Side-chain requirements for a minibinder against a Hoeflea toxin

This site on a toxin from Hoeflea poses a problem of mixed chemistry. Aromatic and aliphatic side chains lie among arginines and exposed backbone, so a binder must cover nonpolar surface without stranding polar groups away from water.

Target sequence: MIRPVYTRLALRDLGNIHAWSVEHFGADQADLYLRQIGATLERAAGAPGFLRDASSVRPGLMKVLAGSHVAYVLSEPGSFRVIRILHGRMDPARWV

Starting 93-residue minibinder: MLKKYKKIFKKLLKEVEKALKTYKTKEEKKKAISDVVDILFELGMKLIFPPGYLDENEERPSPPTYEEEKKINKAFFEFDEILFKLYKKVEKQ

Co-folded model of the target and the binder:
Amino acid sequence: MIRPVYTRLALRDLGNIHAWSVEHFGADQADLYLRQIGATLERAAGAPGFLRDASSVRPGLMKVLAGSHVAYVLSEPGSFRVIRILHGRMDPARWV
Amino acid sequence: MLKKYKKIFKKLLKEVEKALKTYKTKEEKKKAISDVVDILFELGMKLIFPPGYLDENEERPSPPTYEEEKKINKAFFEFDEILFKLYKKVEKQ
């Protein structure tokens, strides 16, 4: 089973998402949301059909919708790296 | 909009279940599921992030409230999990 590996920036993205979610939805809802993002990424790492092409942003990049956020990933044999987790309104060309 | 999203998913799920009975190969069955994942992605993006001015000749949907967004997210995560479970069942055939 391939497990997602998060870059330093992706971990920062998760921290920011959690902090914002706590402020607006409370700690319980924020914790649930982050767990659901994580579960979505773990499933996508084991199911290539759940990845969408994001090569226009960066060669080889793929994307996964996770609630209101889009995770940008590099998926290779034996490796699943989460590069960024951006709000869906953010321009990936600017932030990835 | 949530009711329509759920209704579309139920219809797509029925089509997937029909395809799983009809198709012979794992690859065909997995493609049927991944096609629904693509549709779910596009619909989810439009519901949460409606285009602001994409088409002057079309009524523009308002962005969801935080409470609506939470319900849409809940539905999306549930649908994603259902599709994943079907995908894994096909792989185990």

Initially, binder helix 2 lies against target F50, R52 and L65, the following loop reaches target H87 to R89, and helix 3 runs from target W20 past S68 to R43. Each candidate is made from the baseline, the best design so far, and edited positions always belong to the binder. All structures and outcomes are computed, and none is confirmed by experiment.

1. G44Q adds a side chain in helix 2, where glycine only grazes target L65. Predicted affinity rises sharply, and the edit enters the baseline. Q44 rests against L65, probably filling space that glycine leaves empty.

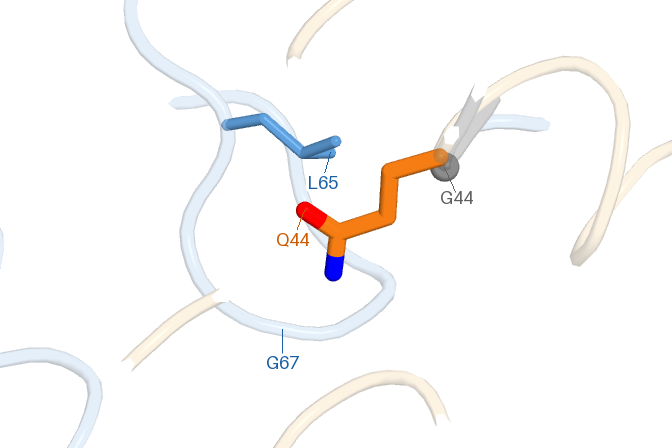
G44Q beside target L65 and G67, with the old residue gray, the new one orange and target residues blue. In every panel, a dashed line is a polar contact in that particular model; the text goes by what most predictions agree on, which may be fewer bonds.

2. E56Y replaces a loop glutamate that has no lasting contact with the target. The calculation disfavors it. Tyrosine finds no partner either, and although binder F77 loses a backbone hydrogen bond to target R43, the contacts offer no clear cause.

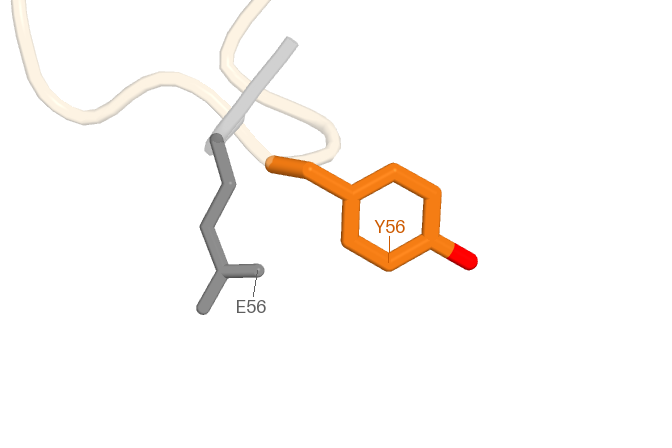
E56Y, with the old binder superposed on the new pose and no target residue near enough to draw.

3. D38L/E81D/E91R alters three acids: D38 in helix 2 pairs with target R52, while in helix 3 E81 pairs with target R43 and E91 brushes target G46. The candidate is far inferior by the score. It cannot be placed reliably on the target; disrupted salt bridges are plausible, but no single edit can be blamed.

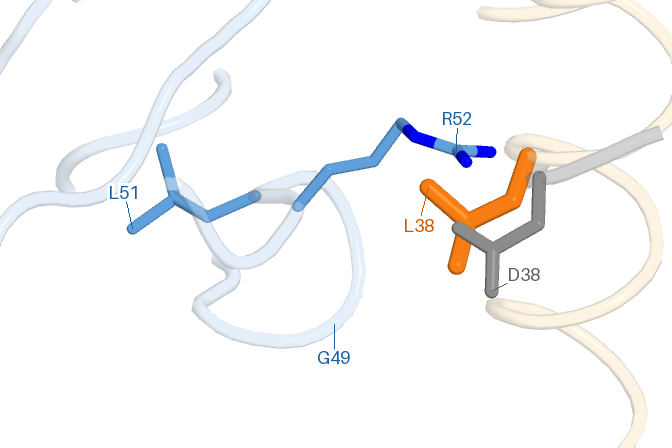
D38L superposed on the earlier pose, with target G49, L51 and R52.

4. E42Y exchanges a helix 2 glutamate, salt-bridged to target R52, for an aromatic residue. This is expected to reduce affinity greatly. Y42 makes no stable contact, and binder D38 loses its backbone hydrogen bond to R52, suggesting that the carboxylate helps hold this arginine in place.

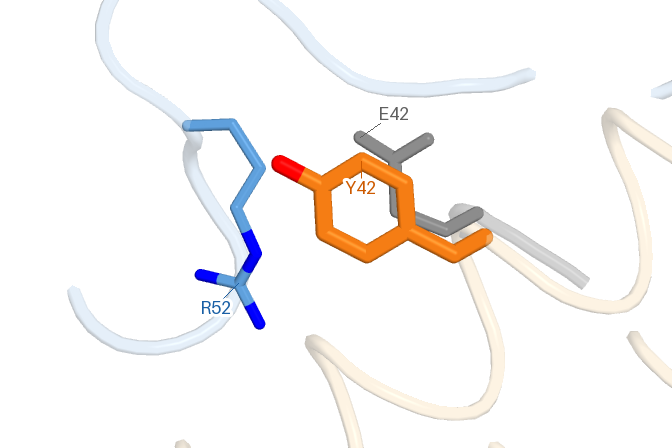
E42Y beside target R52.

5. E69R/D80L changes helix 3, where E69 hydrogen-bonds to target S68 and D80 pairs with target R43 while touching F50. Predicted affinity falls steeply. No dependable pose emerges, though removing acids and adding a cation probably suits this arginine-bearing surface poorly.

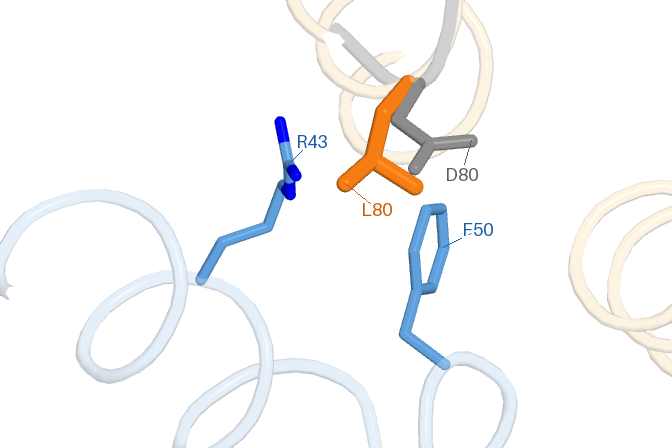
D80L superposed on the earlier pose, with target R43 and F50.

6. E42A/E81T/F84L replaces the glutamates paired with target R52 and R43, along with a helix 3 ring lying against target R43, A47 and F50. The calculation strongly disfavors the combination. The pose is uncertain, and lost charge pairing cannot be separated from lost aromatic packing.

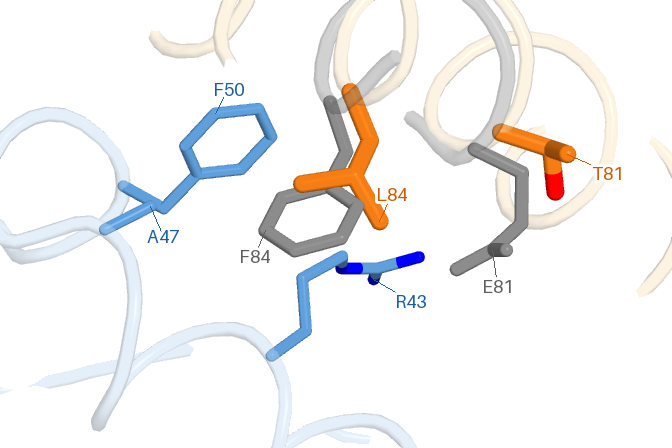
F84L and E81T superposed on the earlier pose, with target R43, A47 and F50.

7. E42N/Y66F/F84T revisits the acid at target R52 and the ring at target F50, and removes the hydroxyl of helix 3 Y66, which touches target F25 and hydrogen-bonds to Q29. The result is far inferior by the score. Without a trustworthy pose, the loss of polar bonds and nonpolar bulk is only a tentative explanation.

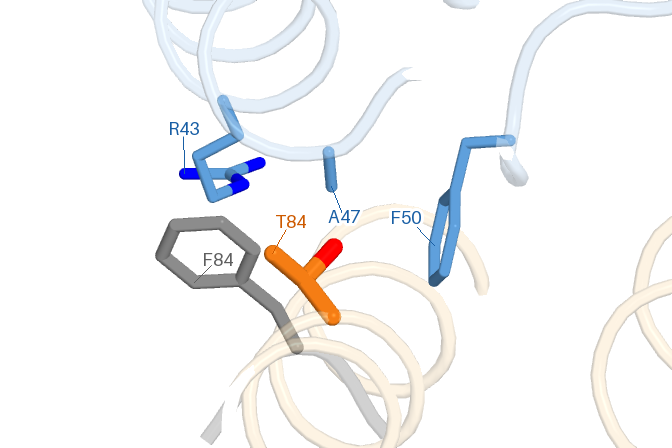
F84T with target R43, A47 and F50.

8. F77R/E81R puts arginines into helix 3, where F77 contacts target A39 and R43, and E81 pairs with that same arginine. Predicted affinity drops substantially. R77 hydrogen-bonds to target Q36, but R81 sits close to R43, which also loses its salt bridge with binder D80. Charge repulsion is a likely contributor.

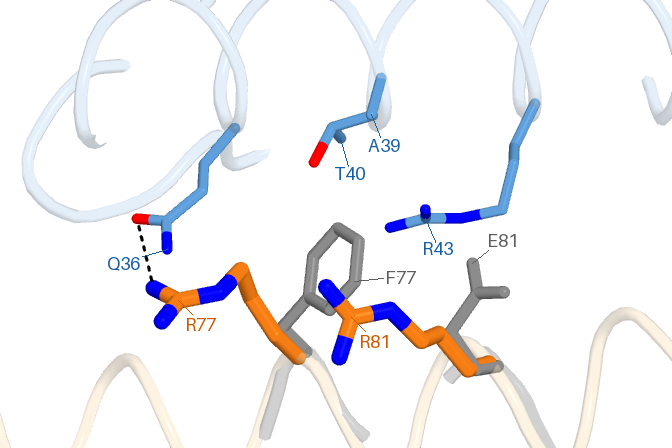
F77R and E81R with target Q36, A39, T40 and R43.

9. F41S/F49E/E69D alters a helix 2 ring covering target R52 and K63 to L65, a loop ring against target S68 and H87 to R89, and the glutamate bonded to target S68. The calculation heavily disfavors it. The pose shifts, S41 retains only R52, and neither E49 nor D69 holds a contact. Lost packing and shorter reach may both matter.

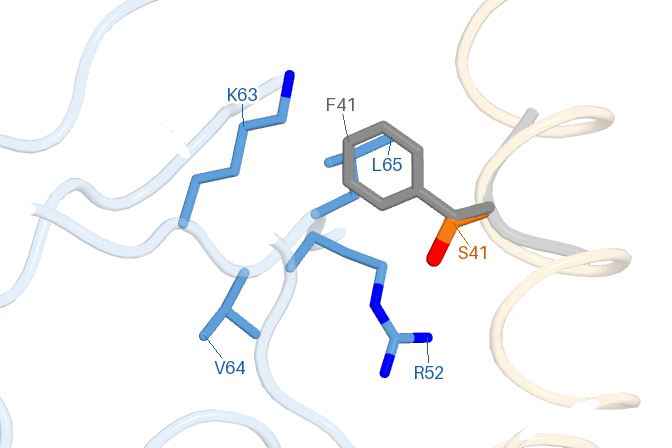
F41S with target R52, K63, V64 and L65.

10. S34N/F41A/Y87Q trims the same ring over the target strand, and changes helix 2 S34, beside target G49, and helix 3 Y87, which touches target A47 and F50 and bonds to the G49 backbone. Affinity is expected to be much reduced. The binder has no reliable placement, perhaps because so much aromatic surface is gone.

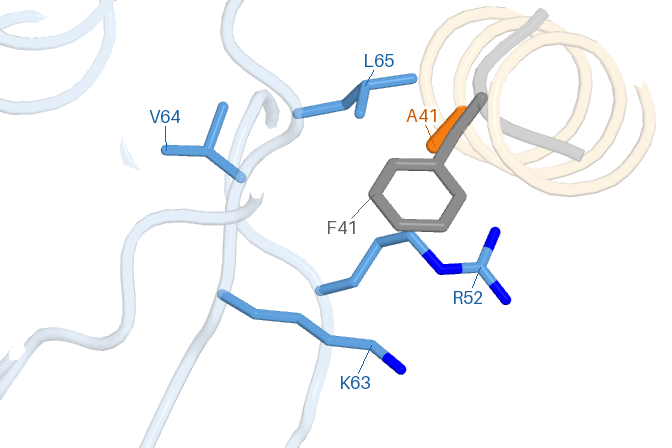
F41A superposed on the earlier pose, with target R52, K63, V64 and L65.

11. F49S alone removes the loop ring from target S68, H87, G88 and R89. Predicted affinity falls sharply. Serine merely skims G88 and R89, and binder Y66 and F77 lose contacts, despite gains in helix 2. In this baseline, the ring apparently helps steady the wider interface.

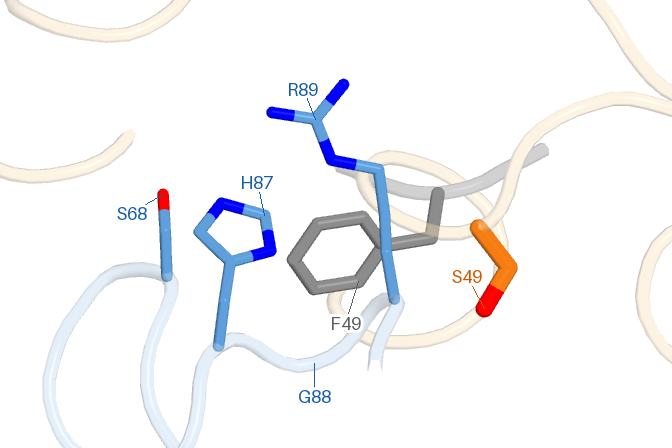
F49S with target S68, H87, G88 and R89.

12. E69Q/K70H/E81W changes three helix 3 residues that respectively hydrogen-bond to target S68, graze target Q29 and pair with target R43. The candidate is inferior by the score. Q69 keeps its bond, H70 bonds to Q29 and W81 leans on R43, but these may not repay the lost salt bridge and reduced contact with target R52.

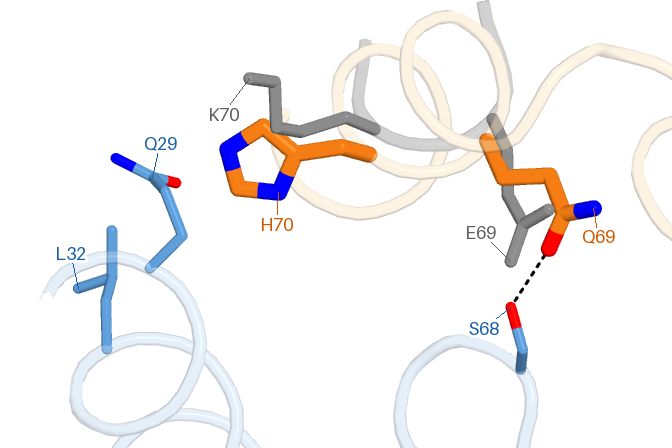
E69Q and K70H with target Q29, L32 and S68.

13. L54P/K70M edits a loop leucine with no persistent target contact and the lysine that grazes target Q29. The calculation favors the pair, and both join G44Q in the baseline. M70 packs against target F25 and Q29, while binder Y66 gains target W20 and H24. Uncharged methionine plausibly suits this aromatic patch, although proline could contribute by stiffening the loop.

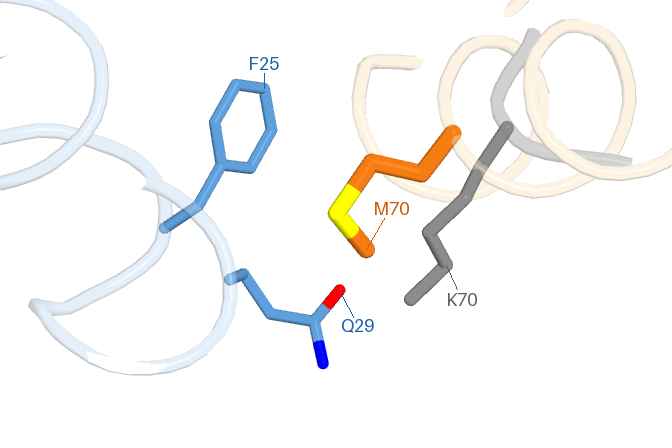
K70M with target F25 and Q29.

14. F49L/F77W/D80L alters the loop ring at target S68 and H87 to R89, the ring now against target Y33, Q36, A66 and G67, and the aspartate paired with target R43. Predicted affinity falls. W77 keeps the same partners, but L49 loses S68 and H87, and L80 retains only target F50. Either loss could account for the decline.

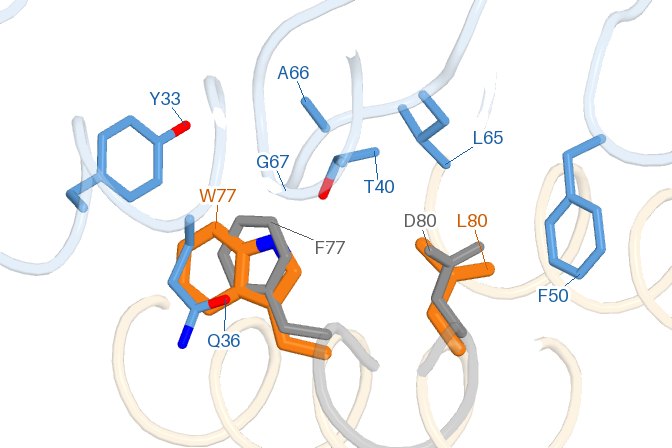
F77W and D80L with target Y33, Q36, T40, F50 and L65 to G67.

15. F49E/G52Q/F84W replaces that loop ring again, a loop glycine without stable contacts, and the ring on target R43, A47 and F50. Predicted affinity is essentially unchanged, and the baseline stands. E49 scarcely reaches the target and Q52 finds no partner, but W84 hydrogen-bonds to the R43 backbone and binder I48 gains target G88 and R89. Gains and losses may cancel.

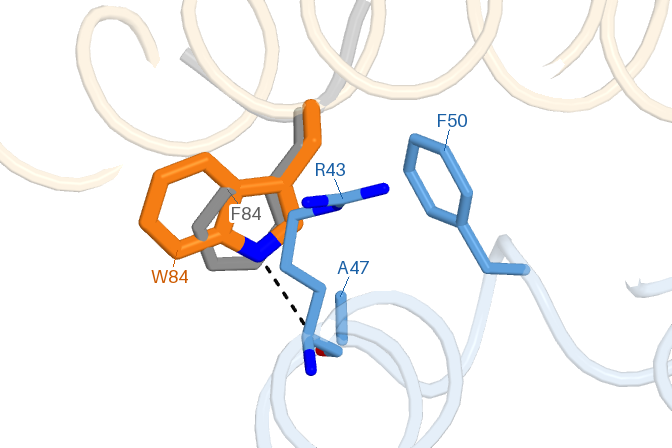
F84W with target R43, A47 and F50.

16. F49N/E56Y/F84H changes the same two rings, near target R89 and R43 respectively, and the loop glutamate that lacks a partner. The combination is expected to enhance affinity and becomes the baseline. H84 bonds to the R43 backbone while packing against target R43 and F50; N49 only brushes R89, Y56 remains unengaged, and binder I48 gains target G88. The histidine's hydrogen bond is a plausible cause, but its effect is not isolated.

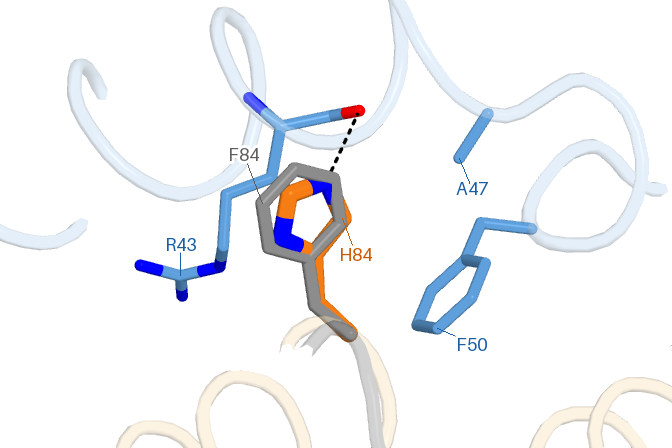
F84H with target R43, A47 and F50.

The best design is candidate 16, carrying G44Q/F49N/L54P/E56Y/K70M/F84H. It is far superior to the start by the score, and its interface is predicted with confidence.

Final sequence: MLKKYKKIFKKLLKEVEKALKTYKTKEEKKKAISDVVDILFELQMKLINPPGYPDYNEERPSPPTYEEEMKINKAFFEFDEILHKLYKKVEKQ

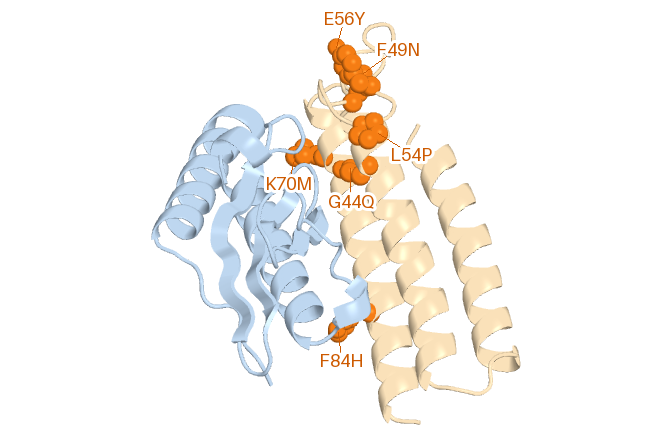
The final complex, with the target pale blue, the binder pale orange and side chains that differ from the start as orange spheres.

The predictions favor a binder that offers acids to the target's arginines: D38 and E42 at target R52, and D80 and E81 near target R43. Nonpolar packing comes from binder F41 over target K63 and L65, F77 against target Y33 and A66, and V37, L83 and Y87 around target F50, while binder E69 and N73 hydrogen-bond to target S68. Glutamine at binder position 44 covers target L65 and, in the final model, bonds to the G67 backbone. Of these residues, only E42 and Q44 are supported by single edits.

Combined edits suggest a flexible nonpolar side chain at binder position 70 and a ring able to donate a hydrogen bond at 84. Position 49 depends on context: serine alone is strongly disfavored, yet polar residues are tolerated in later candidates where position 84 also changes and binder I48 contacts target G88. The calculation argues against removing the acids that face arginines, placing positive charge beside target R43, and shrinking interface aromatics without compensating contacts.